User: The target is a Mur ligase C-terminal domain-containing protein from Chloroflexota.

Target sequence: MTCATRWPRWWCVGEASGITVIDDYAHHPTEIQATLAAARQRFPGRRLWAVWQPHTFSRTRLMLDEFAASFAQADRVIALDIYASREADDPGINTAVVVERMGHSGAVYIPDRRTAAEYLLERLRPDDIVLTLGAGDGDAVGRWVLEGLQLTQGIKR

Starting binder: MTEEEALRIADEIIENRVGEFIKKAKKREEFDPDIDGDEELREFIDFIKEYIELFFKVAGLAPDKEELSRSVEARARRFLRRLSR

Predicted starting complex, target first:
Amino acid sequence: MTCATRWPRWWCVGEASGITVIDDYAHHPTEIQATLAAARQRFPGRRLWAVWQPHTFSRTRLMLDEFAASFAQADRVIALDIYASREADDPGINTAVVVERMGHSGAVYIPDRRTAAEYLLERLRPDDIVLTLGAGDGDAVGRWVLEGLQLTQGIKR
Amino acid sequence: MTEEEALRIADEIIENRVGEFIKKAKKREEFDPDIDGDEELREFIDFIKEYIELFFKVAGLAPDKEELSRSVEARARRFLRRLSR
């Protein structure tokens, strides 16, 4: 099953080594839940990695509990640093706080996008789905994962 | 979440997703929002209907499915016409 037969092609970033990468603009907690539910329906039985970049400090603070409750349908969660947009830094909230509140055994806080891509490349298996979520620049993680998978296709481990 | 709040958020979701669709379609030089036969447009519209239905379900609401589907499509097509000019 290819990404384009299961997900709209305009959000399909690509496929490599049996791994599917999708990017979705969802940044409201209810949107995240709906996107994960859609992924479960369209990719049944596949392991789902949610790579989440929260959009703005104010939204993350305002909706902390809602965000923490949004990832139940993901098997794994990588929580990136908050995308500030035009906001000043807010020391009262970071994504690690949300991860602790989640209580999700598969969730990890990895603030740096390149570190998150490396983490994924070490752990992804054929049939995994990588879903990048957010309205900022966290989609780069998915692109870097595909690039890394394509490079390793010529070097068997 | 109230129905009124969910409708406002859903409208924003539809507009944002239409905007993204138009941006990607313009790279391909290949859509007319009023053409019924466009497979990519139909896939997009069908996905948005399904997505908004899930959004309302997650929000704890149970709108009439057929009415919601018609409203979403009409709204998406209006945004497509407006944003593709």

Expert: All structures and binding changes described here are computed predictions, not measurements.

User: What does the replacement A59N do to the binder?

Expert: It is predicted to impair binding greatly. A59, on the second helix, only grazes the target's T30, and with asparagine there is no reliable bound structure. A larger, polar side chain may not fit here. The starting design remains the reference.

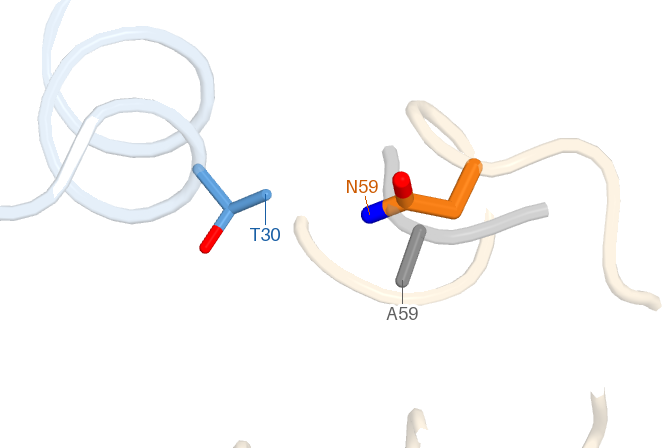
A59N beside the target's T30, with the old side chain gray, the new one orange and target residues blue. Each close-up shows one of several predicted models, with close polar atoms joined by dashes; a bond that most other predictions lack is treated as absent in the text.

User: What about R17H/L54Q?

Expert: This candidate ranks worse. R17, on the first helix, touches the target's W11 and forms a salt bridge with its D24. L54, on the second, rests against the target's A37, A38 and Q41. The new pose is uncertain, so losing charge and losing hydrophobic contact are both plausible causes.

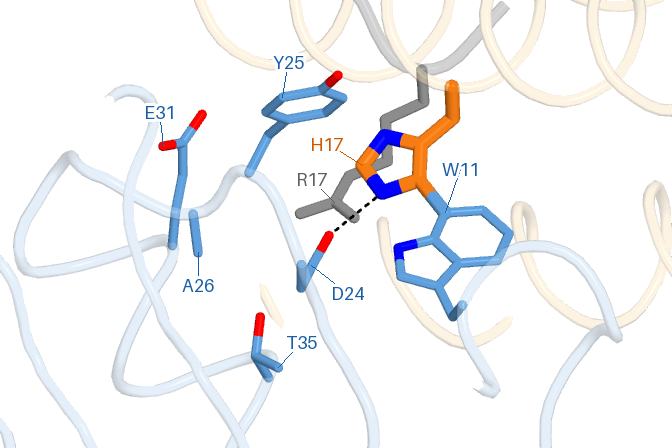
R17H near the target's W11 and D24.

User: And F47D/L54E?

Expert: Computed binding drops sharply, with no dependable pose. F47 normally lies against the target's W7, P8 and R42, and L54 covers the alanine patch. Carboxylates are probably costly to bury on such surfaces, though neither replacement can be blamed individually.

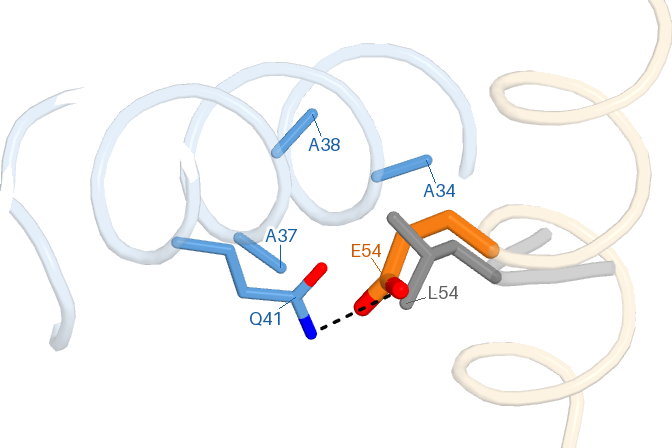
L54E facing the target's A34, A37, A38 and Q41.

User: How does V58A fare?

Expert: It scores above the starting design and becomes the reference. Valine on the second helix touches the target's T30 and Q33. Alanine keeps only Q33, while the binder's L54 now also reaches the target's A34. The smaller side chain may let the helix settle closer.

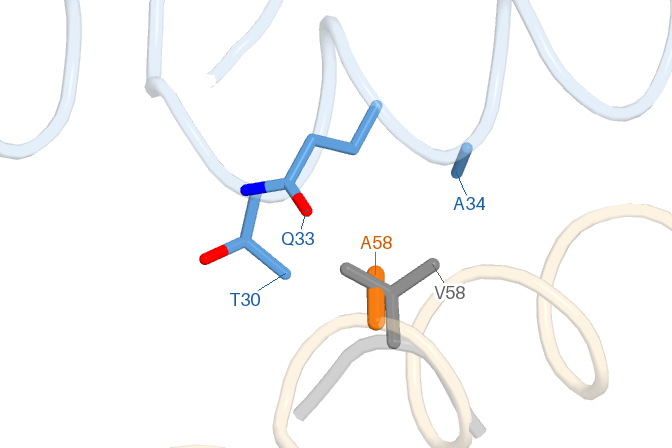
V58A with the target's T30, Q33 and A34.

User: What happens with N16R?

Expert: Computed binding rises greatly. Asparagine on the first helix merely brushes the target's Y25, whereas arginine lies against it and forms a salt bridge with the target's E31. Its reach and charge seem to outweigh a lost hydrogen bond between the binder's K24 and the target's W10 backbone. The reference now carries N16R/V58A.

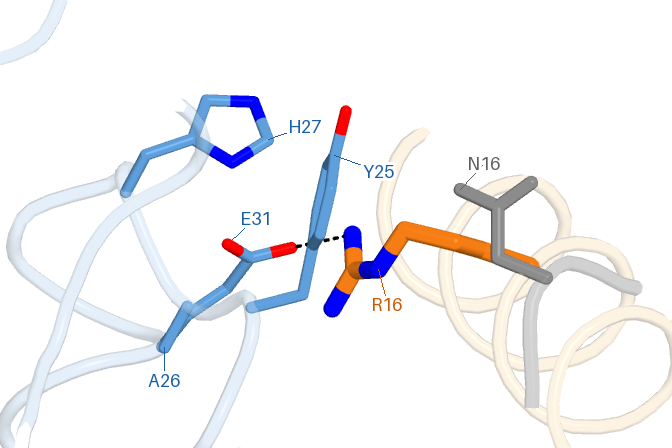
N16R near the target's Y25 and E31.

User: How about E20Y?

Expert: It ranks far worse than the reference. E20, on the first helix, touches and hydrogen-bonds to the target's W11. Tyrosine contacts both W10 and W11 there but loses the bond, and the binder's F55 loses contact with the target's E31. Aromatic contact apparently cannot replace the polar interaction.

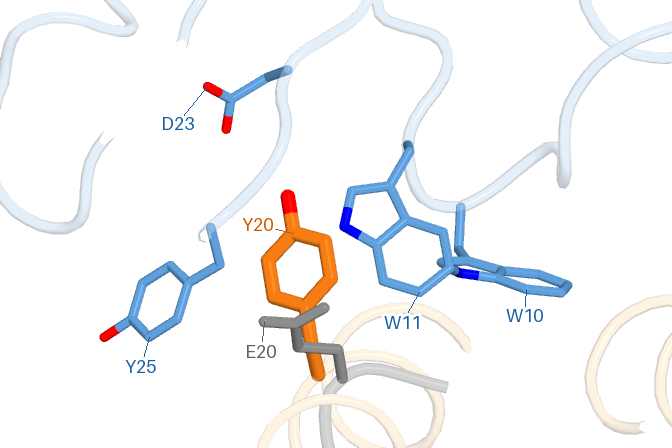
E20Y beside the target's W10 and W11.

User: What does F47V do?

Expert: It is predicted to impair binding. Phenylalanine spans the target's W7, P8, W11 and R42, while valine reaches just W7 and W10. The binder's R17 and E20 also shift from the target's W11 to W10, breaking the hydrogen bond from E20. Valine seems too small to hold this arrangement.

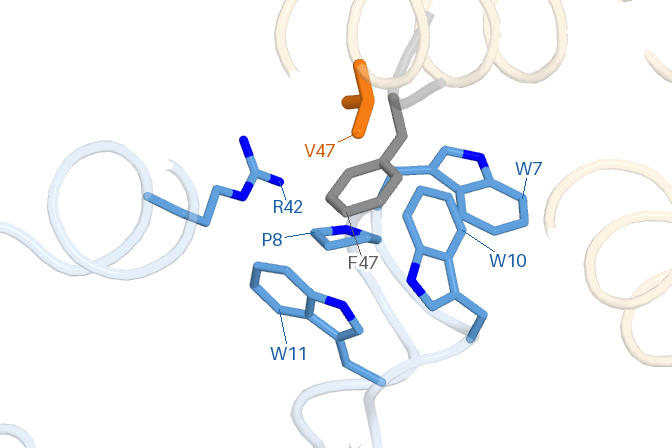
F47V among the target's W7, P8, W10, W11 and R42.

User: And A25V?

Expert: The candidate scores about level with the reference and is not kept. Either side chain on the first helix touches the target's W10, and the added bulk finds no new partner.

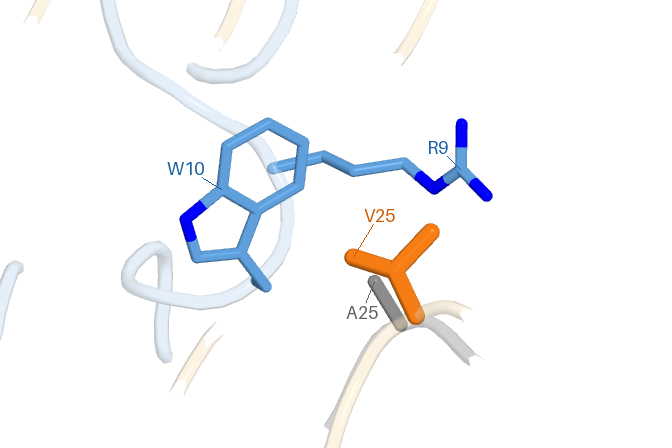
A25V near the target's R9 and W10.

User: What about F55V?

Expert: Computed binding falls steeply. F55, on the second helix, sits against the target's T30 and E31, but valine only skims T30 and A34. The binder's M1, I9 and E50 also lose contacts, despite gains elsewhere. The large ring probably helps seat both helices.

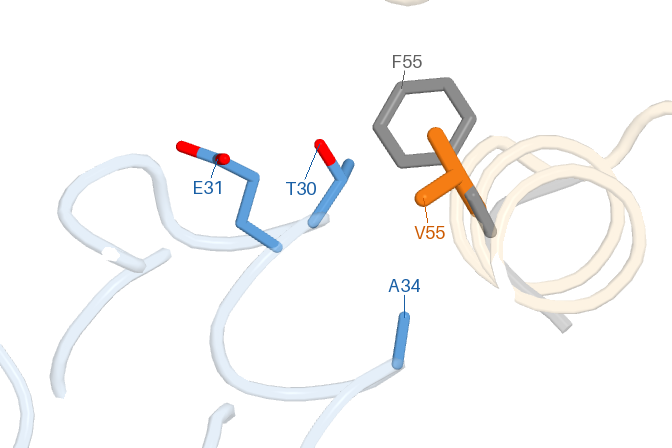
F55V with the target's T30, E31 and A34.

User: How does E20K/F47Y compare?

Expert: It scores below the reference. K20 gains a salt bridge with the target's D23 but lacks the hydrogen bond to its W11. Y47 trades the target's W7 and R42 for W10, and the binder's E50 loses its hydrogen bond to the target's Q41. Either replacement could be responsible.

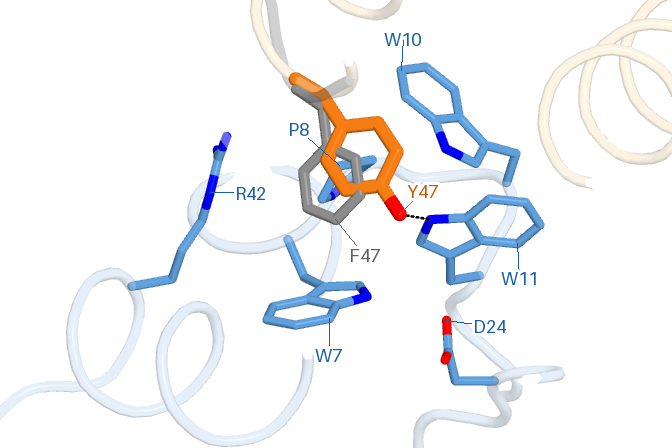
F47Y among the target's W7, P8, W10, W11 and R42.

User: And R17K/K24F?

Expert: The pair is predicted to improve binding. K17 preserves arginine's contact with the target's W11 and its salt bridge with D24. On the same helix, K24 touches just the target's W10, while F24 meets R9 as well. A ring suits tryptophan and arginine neighbors, but the gain belongs to the pair, and both replacements join the reference.

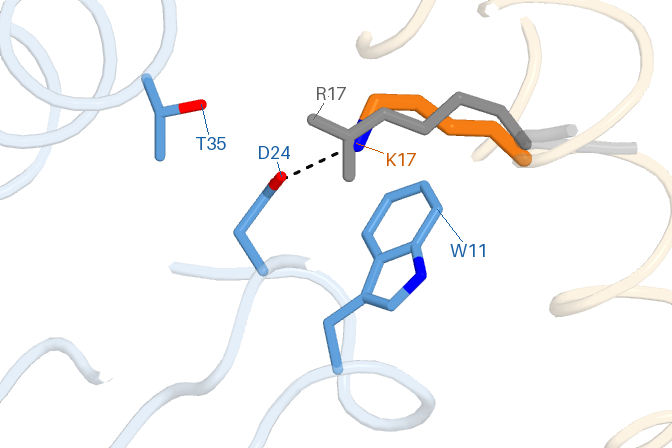
R17K beside the target's W11 and D24.

User: What is the effect of F44E?

Expert: It ranks much worse. F44, on the second helix, nestles against the target's W10 and W11, and glutamate retains only W10. The binder's E20 loses its hydrogen bond, and its F21 and E43 lose contact with the target's W10. A charge likely disrupts this aromatic cluster.

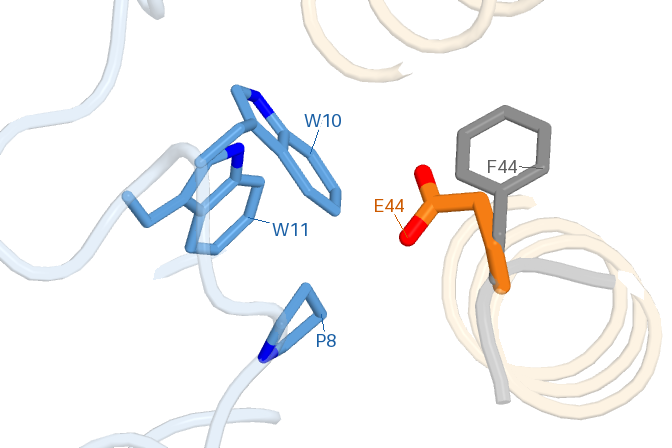
F44E near the target's P8, W10 and W11.

User: What about A62N?

Expert: Computed binding is essentially unchanged, so the reference stays. This binder position lies in a loop, where neither side chain makes lasting contact with the target.

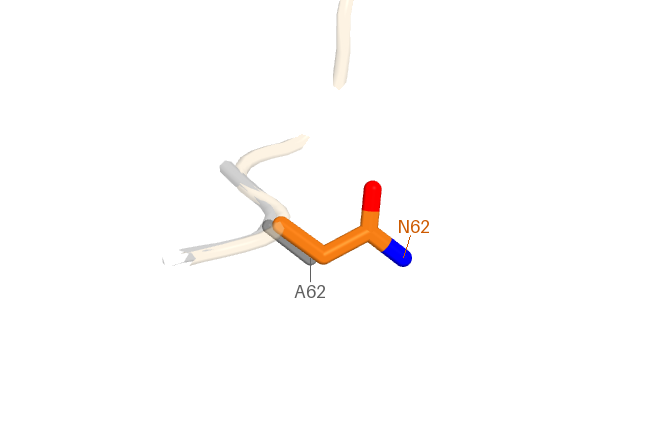
A62N, with no target residue close enough to draw.

User: How does F24R do?

Expert: It scores below the reference. Arginine still touches the target's R9 and W10 and even adds a hydrogen bond to the W10 backbone, so the contacts alone do not explain the drop. A positive charge beside R9 may suit the site less than a neutral ring.

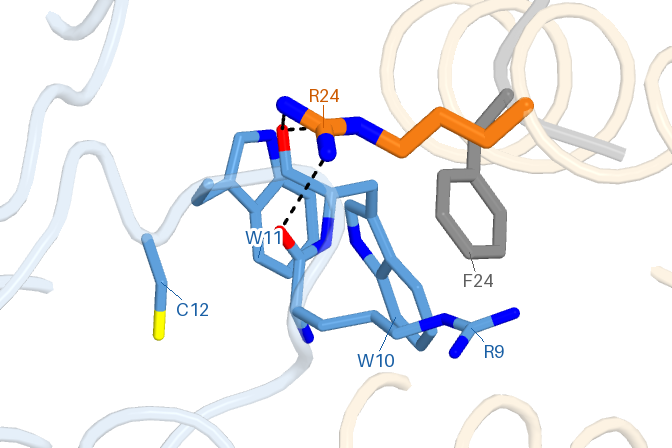
F24R beside the target's R9 and W10.

User: And I9H/E50Y?

Expert: This candidate is predicted to impair binding. H9, on the first helix, keeps isoleucine's contact with the target's H28 and adds a hydrogen bond to E31. Y50, on the second, touches the target's A38 and still bonds to Q41, but gives up the salt bridge with R42. The binder's M1, E43 and L54 lose contacts too. The missing charge pair may matter, though its effect is not isolated.

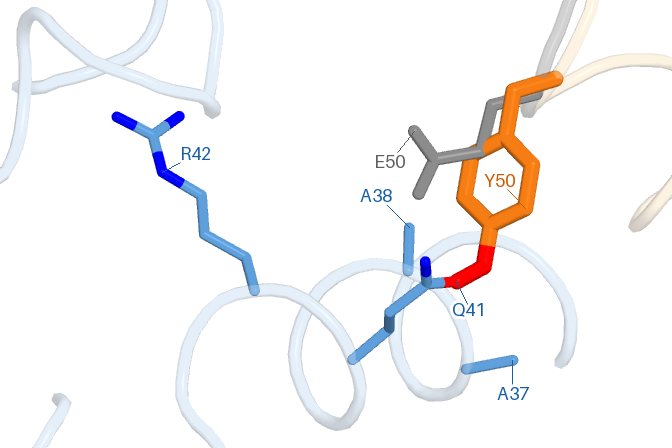
E50Y near the target's A38, Q41 and R42.

User: What happens with E40F?

Expert: It ranks about the same and is not carried forward. On the second helix, a salt bridge with the target's R9 gives way to a ring resting against that arginine, and the binder's E20 regains side-chain packing with the target's W11. These changes appear to balance.

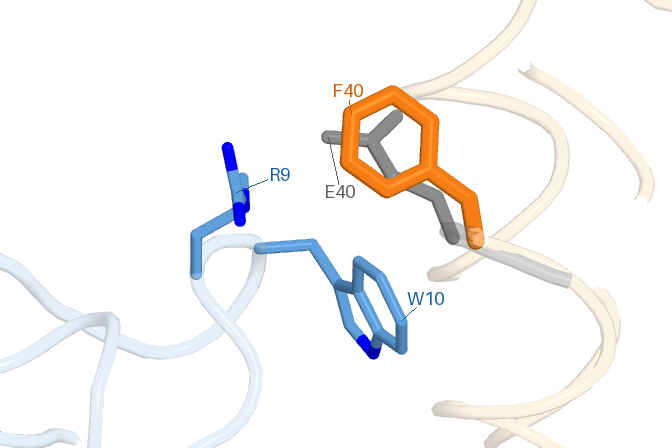
E40F with the target's R9 and W10.

User: What about R16E?

Expert: Computed binding goes down. Glutamate still touches the target's Y25, but the salt bridge with its E31 is replaced by two negative charges close together. This suggests that the positive charge contributes to arginine's advantage.

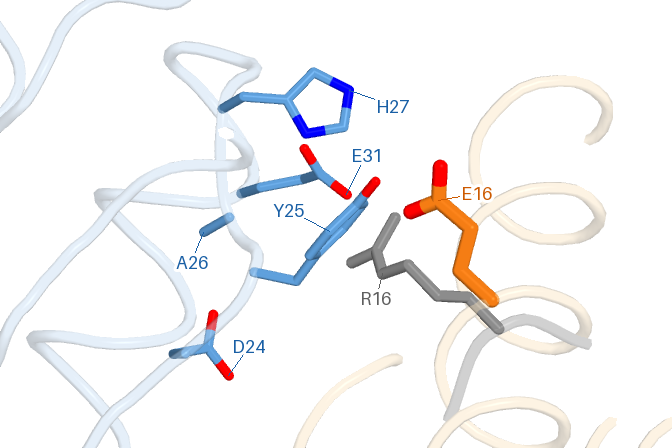
R16E near the target's Y25 and E31.

User: Which design ranks best overall?

Expert: The one carrying N16R/R17K/K24F/V58A. It scores far above the starting design, and its interface is predicted with confidence.

Final binder: MTEEEALRIADEIIERKVGEFIKFAKKREEFDPDIDGDEELREFIDFIKEYIELFFKAAGLAPDKEELSRSVEARARRFLRRLSR

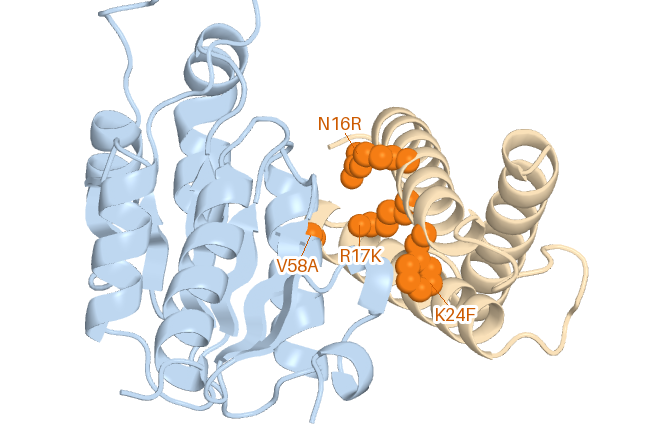
The final complex, with the target pale blue, the binder pale orange and the side chains that differ from the start as orange spheres.

User: What does this target want from a binder?

Expert: The predictions favor large nonpolar side chains at the center: F44 and F47 against the target's tryptophan-rich stretch from W7 to W11, F24 beside its R9 and W10, and F55 against its T30 and E31. The binder's L54 covers the target's alanine patch, though it is only replaced alongside other residues, and the binder's F21 and Y51 make contacts that remain untested.

Around this center, they favor matched polar partners: arginine at 16 for the target's E31, a positive residue at 17 for its D24, and glutamate at 20 for its W11. Glutamate at 50 pairs with the target's R42, although that evidence comes from a double replacement. Alanine is preferred at 58 and 59, while 25, 40 and 62 tolerate the alternatives tried.

The predictions argue against shrinking the rings at 47 or 55, placing an acid in the aromatic cluster, and setting like charges beside the target's E31 or R9.